# Substitutions in a minibinder against acyl carrier protein

The target was acyl carrier protein from Raoultibacter.

Target sequence: MTNKELYEAVFMDALDLVDRKALQGLEFQGHPNWDSVGHMQLISALEDAFDITIDPDDMIGLASYEKGQEIVRRYGIEL

Starting binder sequence: SRKITKKQRRPFKKFVEKVIEVGDELEVEKLITVANMLFDFAQKSGLPKEKLEKVIKLVDEILSTLENANDENKKEKKKEALELMKEVVNLMF

Modelled complex:
């Protein structure tokens, strides 16, 4: 499984999404499952999947699917 | 409605505590985002009605404080908001 595929799978699993088309342009609070509870579940799932520790500034700034890719890349993960 | 479990509560508490610790280095907009997250989390936390009302009132005060921030007073407004966040943590957790 590539890192890009893993990132997609983590998002879908953590937010209980069934259709990968929902990921494009997905934003925090732009889907009912991506609320504050879903957000912390997503952050934990990303940290576990990629073995990284996301700092508070990045946790807050991870407000879209695409922004999350940019953030995770900054932790040395090739997407 | 979805209720917050004990497993979900602890990570959020730690997140807010870390925000309080480093929040003077965070931009006002990010602190506003955290306040909105606190509001959302509190609504789902299963708190007794009286405690929930106190938490929501504090969160409203945090938002008002941060919305009044400008280039001249933002350090003071952030400090005020972070102190109020400490009160929210004490009530909610």
């Amino acid at each position: 499984m590539t890192n890009k595929e893993l990132y997609e799978a983590v998002f879908m699993d953590a937010l209980d999404l069934v259709d990968r088309k929902a990921l494009q342009g997905l934003e925090f609070q732009g889907h009912p499952n991506w609320d504050s509870v879903g957000h912390m579940q997503l952050i934990s799932a990303l940290e576990d999947a990629f073995d990284i520790t996301i700092d508070p500034d990045d946790m807050i700034g991870l407000a879209s699917y695409e922004k999350g890719q940019e953030i995770v890349r900054r932790y040395g993960i090739e997407l | 409605s979805r209720k917050i479990t004990k497993k979900q509560r602890r990570p959020f508490k730690k997140f807010v505590e870390k925000v309080i610790e480093v929040g003077d280095e965070l931009e006002v907009e990010k602190l506003i985002t955290v306040a909105n997250m606190l509001f959302d989390f509190a609504q789902k936390s299963g708190l007794p009605k009286e405690k929930l009302e106190k938490v929501i009132k504090l969160v409203d005060e945090i938002l008002s404080t941060l919305e009044n921030a400008n280039d001249e007073n933002k350090k003071e407004k952030k400090k005020e908001a972070l102190e109020l966040m400490k009160e929210v943590v004490n009530l909610m957790f």

Every structure and binding outcome here was computed, and none was measured.

## Candidate 1

Relative to the starting binder, the first reference, Q8→F with D40→E made the predicted interaction weaker. F8 lay against target Q41 but gave up glutamine's hydrogen bond to it and the contact with target V37. E40 bonded to target S36 much as aspartate had, so position 8 was the likelier cause.

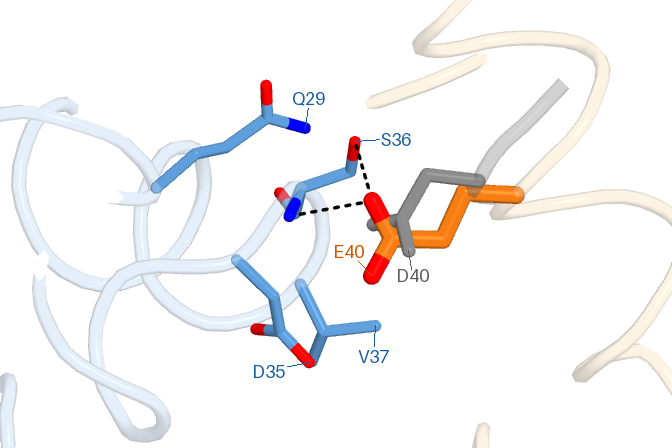
D40→E, with the old side chain gray, the new one orange, and target Q29, D35, S36 and V37 blue. The close-ups each come from a single predicted structure, whose polar contacts are dashed; the discussion ignores those that don't recur across predictions.

## Candidate 2

The V34→H, F41→Y variant was predicted to bind far less avidly than the reference. H34 still met target I60, and Y41 reached target V37, but binder F15 and K30 lost contact with that isoleucine. A larger, polar histidine may have disturbed the hydrophobic cluster around it, although the tyrosine could also have contributed.

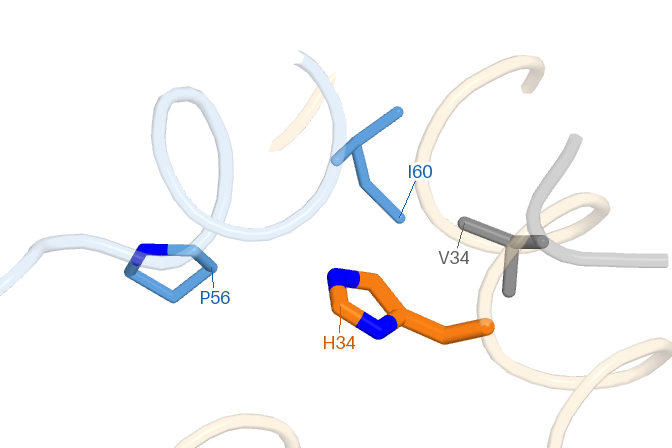
V34→H beside target P56 and I60.

## Candidate 3

Grafting Q8→E and M37→H onto the reference improved its modelled grip. H37 kept methionine's contacts with target F28 and H39 and the backbone hydrogen bond with target S36, while adding packing and hydrogen bonding to that serine. An imidazole plausibly suited this mix of rings and a hydroxyl. E8 stayed on target V37 but lost the bond to target Q41. Both substitutions were carried forward, their separate effects unknown.

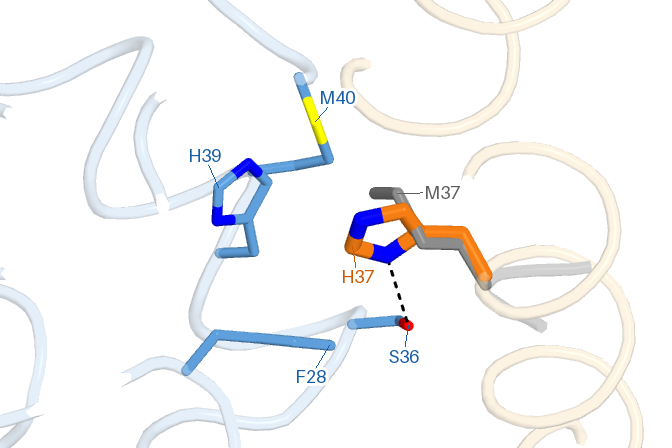
M37→H among target F28, S36, H39 and M40.

## Candidate 4

When the F15→P, L26→V variant was set against the new reference, its predicted binding was far inferior. The model could not place it reliably, leaving no new contacts to read. F15 had covered target M40, M59 and I60, and L26 had rested on target D57. Proline probably removed central hydrophobic packing and disrupted the binder's first helix.

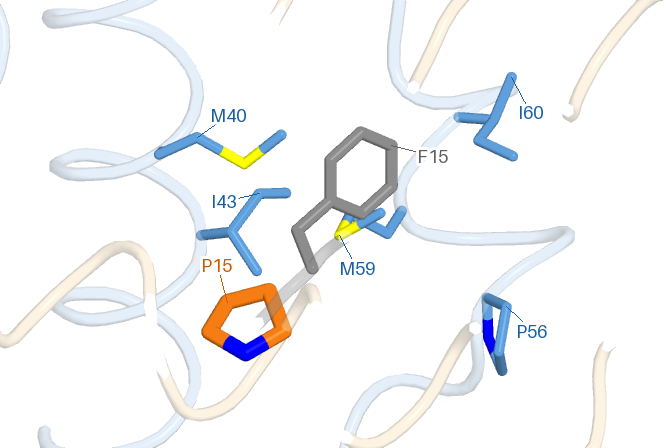
F15→P with target M40, I43, P56, M59 and I60.

## Candidate 5

For V19→A with H37→M, computed affinity was much lower than the reference's. Restoring methionine removed histidine's extra interactions with target S36. V19 had only grazed target P56 and I60, and alanine made no lasting contact. These changes looked small for such a drop, so the valine may also have supported the binder's own fold.

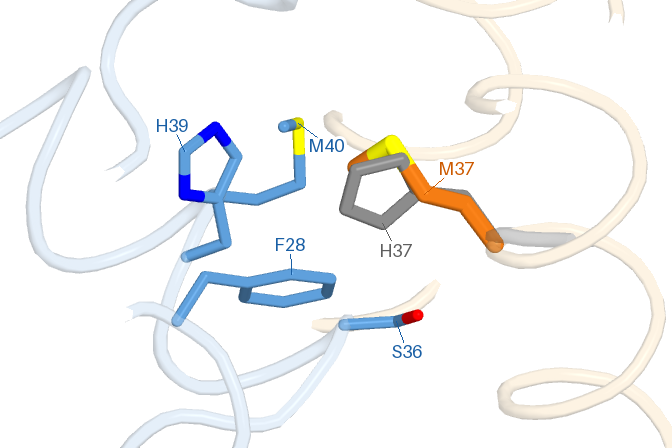
H37→M among target F28, S36, H39 and M40.

## Candidate 6

The F12→E, K18→D variant was expected to bind much less strongly. E12 still lay on target M40, but set a carboxylate where an aromatic ring had met the methionine, probably at a cost in desolvation. D18 kept little of lysine's contact with target P56. Binder H37 also lost its packing on target F28 and its hydrogen bonding to target S36.

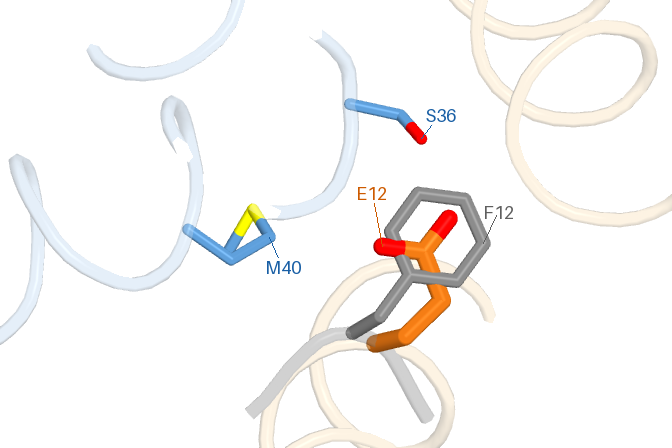
F12→E beside target S36 and M40.

## Candidate 7

Relative to the reference, K30→P with K44→N made the modelled interaction weaker. K30 had formed a salt bridge with target D57, and K44 with target D35. Neither bridge survived, although P30 still touched target I60. Lost charge pairing was a natural explanation, perhaps compounded by a proline in the binder's second helix.

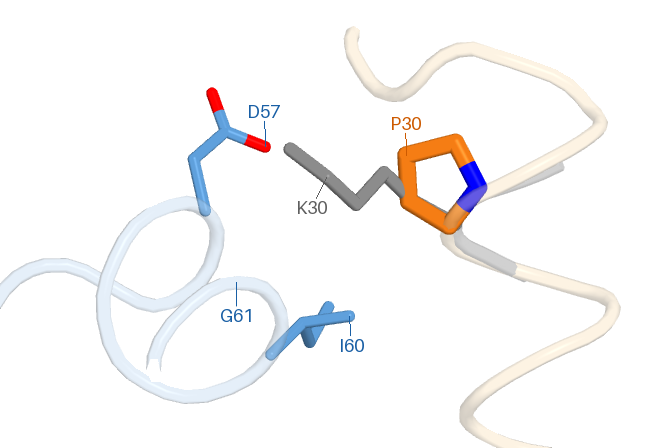
K30→P near target D57, I60 and G61.

## Candidate 8

The V22→L, D40→Q variant was predicted to bind less avidly than the reference. L22 sat on target P56 as valine had. Q40 kept the hydrogen bonding to target S36 and removed a like charge near target D35, which might have been expected to help. However, binder H37 lost its backbone bond with target S36, and binder K44 its packing on target D35, suggesting a poorer local fit.

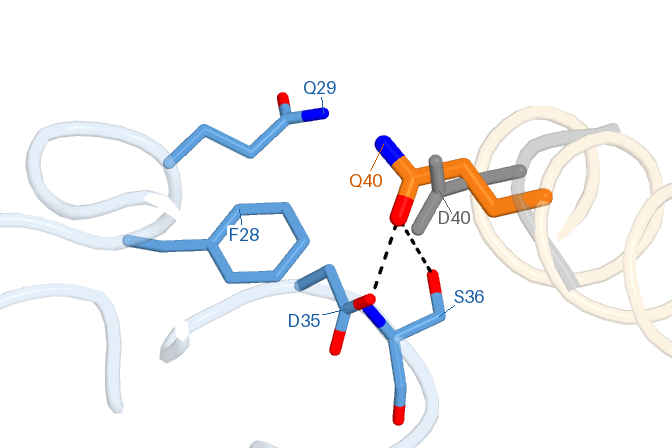
D40→Q beside target F28, Q29, D35 and S36.

## Candidate 9

Grafting K18→E and H37→M onto the reference left its predicted grip about the same, and neither was kept. E18 only brushed target P56 and M59, while M37 again lacked histidine's extra bond to target S36. Unless E18 was compensating, methionine cost little, which pointed to V19→A as the main liability in candidate 5.

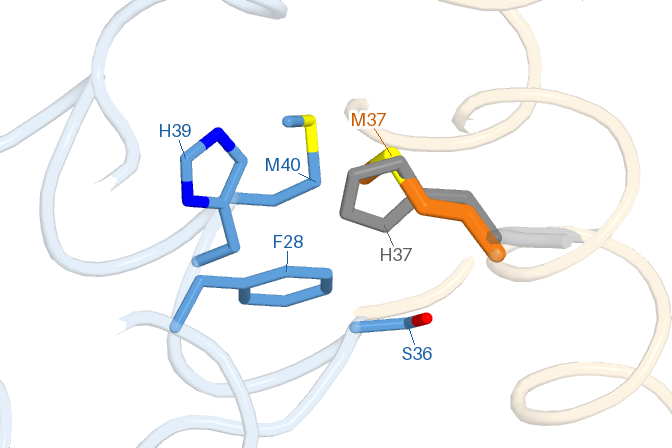
H37→M with target F28, S36, H39 and M40.

## Candidate 10

Set against the reference, the R2→M, D40→L variant showed inferior computed binding. R2 had only skimmed target V37 in this reference, and M2 found no steady partner. L40 leaned on target F28 and Q29 but could not replace aspartate's hydrogen bonding to target S36. That polar anchoring seemed to matter more than relief from the nearby negative charge.

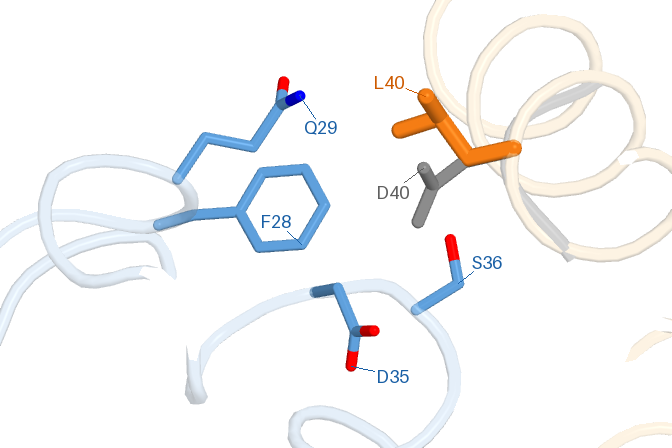
D40→L beside target F28, Q29, D35 and S36.

## Candidate 11

With P11→L alone, predicted affinity was higher than the reference's. Proline had scarcely reached target M40 and S44, whereas leucine settled against them, and binder E8 gained a hydrogen bond to target Q41. Leucine probably extended the hydrophobic cover over the methionine and may also have made the first helix more regular. This candidate became the reference.

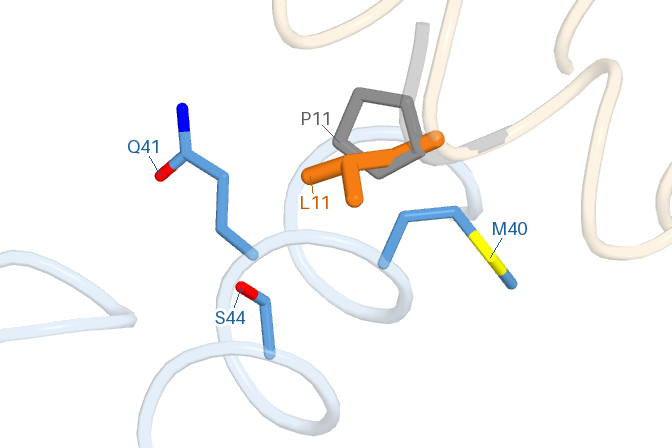
P11→L against target M40, Q41 and S44.

## Candidate 12

The F12→I, L26→V variant was expected to bind far less strongly than that reference. I12 still contacted target M40, but the shorter V26 largely withdrew from target D57, and binder H37 lost its backbone bond with target S36. Hydrophobicity alone was apparently insufficient, with the β-branched replacements perhaps lacking the necessary shape or reach.

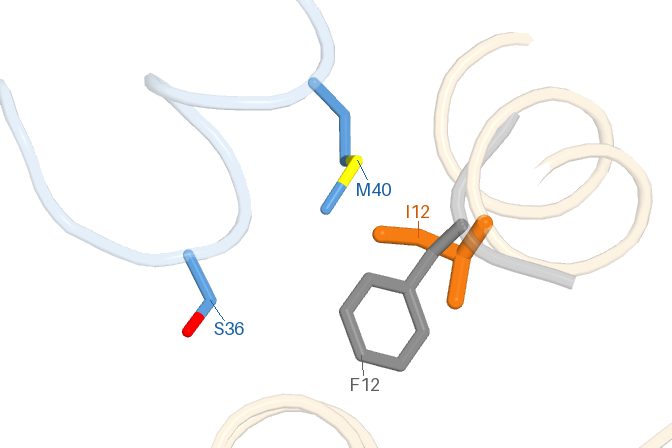
F12→I beside target S36 and M40.

## Candidate 13

Relative to the reference, V34→Y with D40→S made the predicted interaction much weaker. Y34 hardly met target I60, S40 lost the hydrogen bonding to target S36, and the binder shifted. Binder K7 formed new salt bridges with target E47 and D48, but binder L11 left target M40. The tyrosine may have been too bulky and the serine too short to hold the original seating.

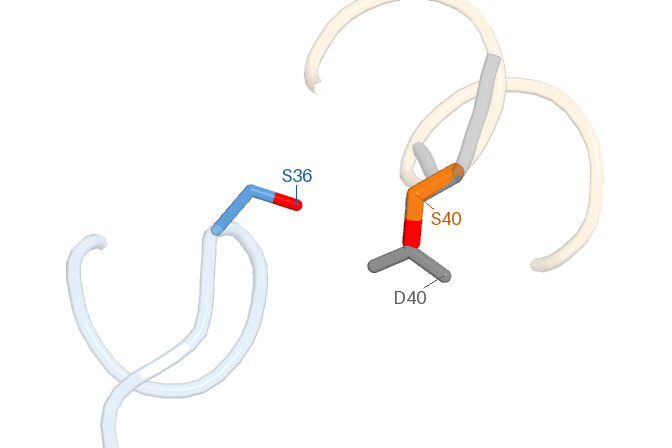
D40→S near target S36, with the old binder laid onto the new pose.

## Candidate 14

The E8→Q, E21→A variant was predicted to bind more avidly than the reference. Q8, the starting residue, made the same contacts with target V37 and Q41 as glutamate, and position 21 had no steady target partner either way. Binder R2, however, regained its salt bridge with target D35 and its packing on target V37. Shedding negative charge plausibly helped against this acidic target. Both substitutions entered the reference.

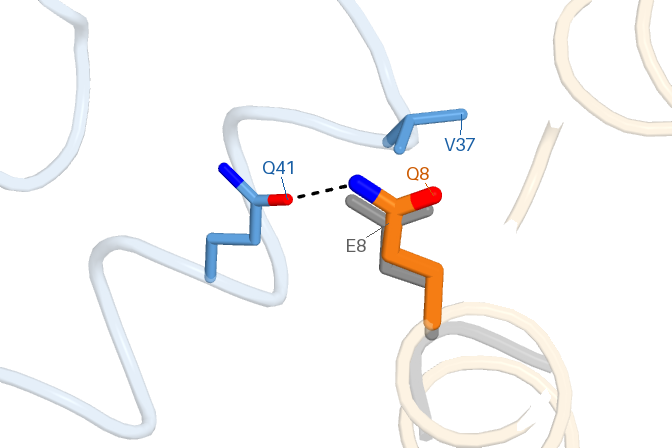
E8→Q beside target V37 and Q41.

## Candidate 15

Grafting R2→V and F12→L onto the reference greatly loosened its modelled grip. V2 lost arginine's hold on target D35 and V37, while L12 remained against target M40. The missing salt bridge offered one explanation, but every replacement of F12 had accompanied a large drop, suggesting that the ring mattered too.

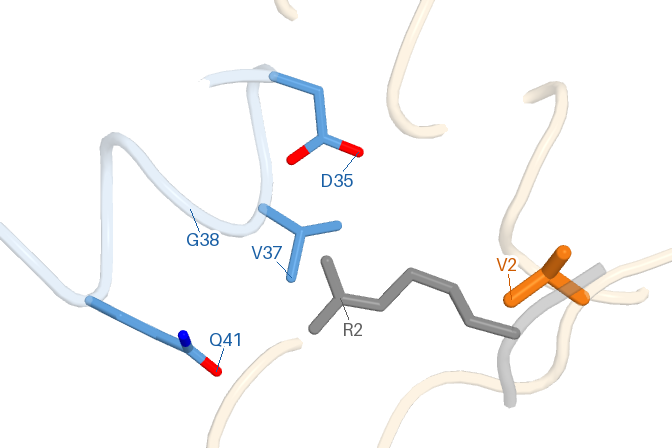
R2→V near target D35, V37, G38 and Q41.

## Candidate 16

When the L11→K, H37→F variant was set against the reference, its predicted binding was far inferior. K11 hydrogen-bonded to target S44 but abandoned target M40. F37 kept the ring contacts with target F28 and H39 but lost target S36. Since methionine had seemed tolerable at position 37, the loss of leucine or the bulk of the phenyl ring may have mattered more than the missing bond.

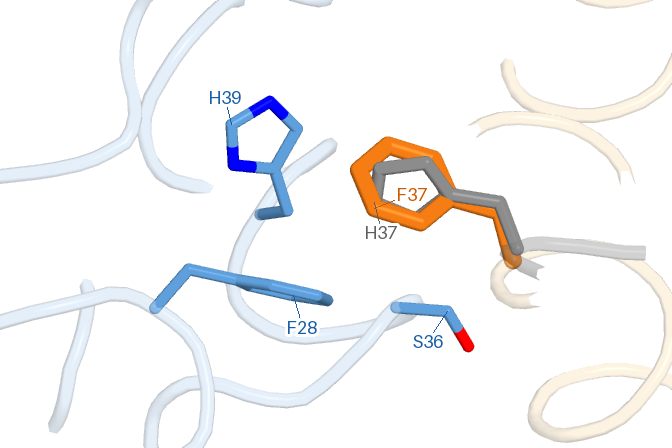
H37→F among target F28, S36 and H39.

## The final design

Candidate 14 was the best overall and was predicted to bind far better than the start, with a confidently modelled interface. Its net substitutions were P11→L, E21→A and M37→H.

Final binder sequence: SRKITKKQRRLFKKFVEKVIAVGDELEVEKLITVANHLFDFAQKSGLPKEKLEKVIKLVDEILSTLENANDENKKEKKKEALELMKEVVNLMF

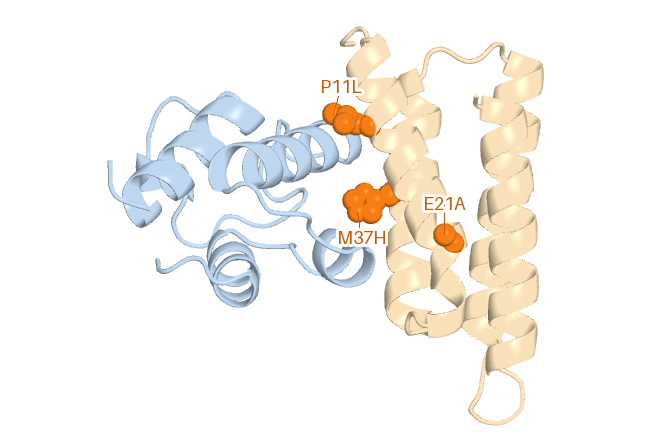
The final complex, with the target pale blue, the binder pale orange, and side chains that differ from the start as orange spheres.

The predictions favored a hydrophobic center, with binder L11, F12 and F15 over target M40, and binder F15, T33 and V34 around target I60. Leucine suited position 11, phenylalanine 12 and 15, and compact valine 34. Beside them, binder V22 and L26 met target P56 and D57.

Around that center, the models preferred matched polar groups. Binder H37 and D40 hydrogen-bonded to target S36, and binder Q8 to target Q41. Basic binder residues paired with the aspartates: R2 and K44 with target D35, and K30 with target D57.

Candidates fared worse in prediction when they introduced helical prolines, replaced F12 or D40, enlarged V34, trimmed V19 or removed those salt bridges. Only P11→L was tested alone, so the other preferences remained inferences from contacts and paired substitutions.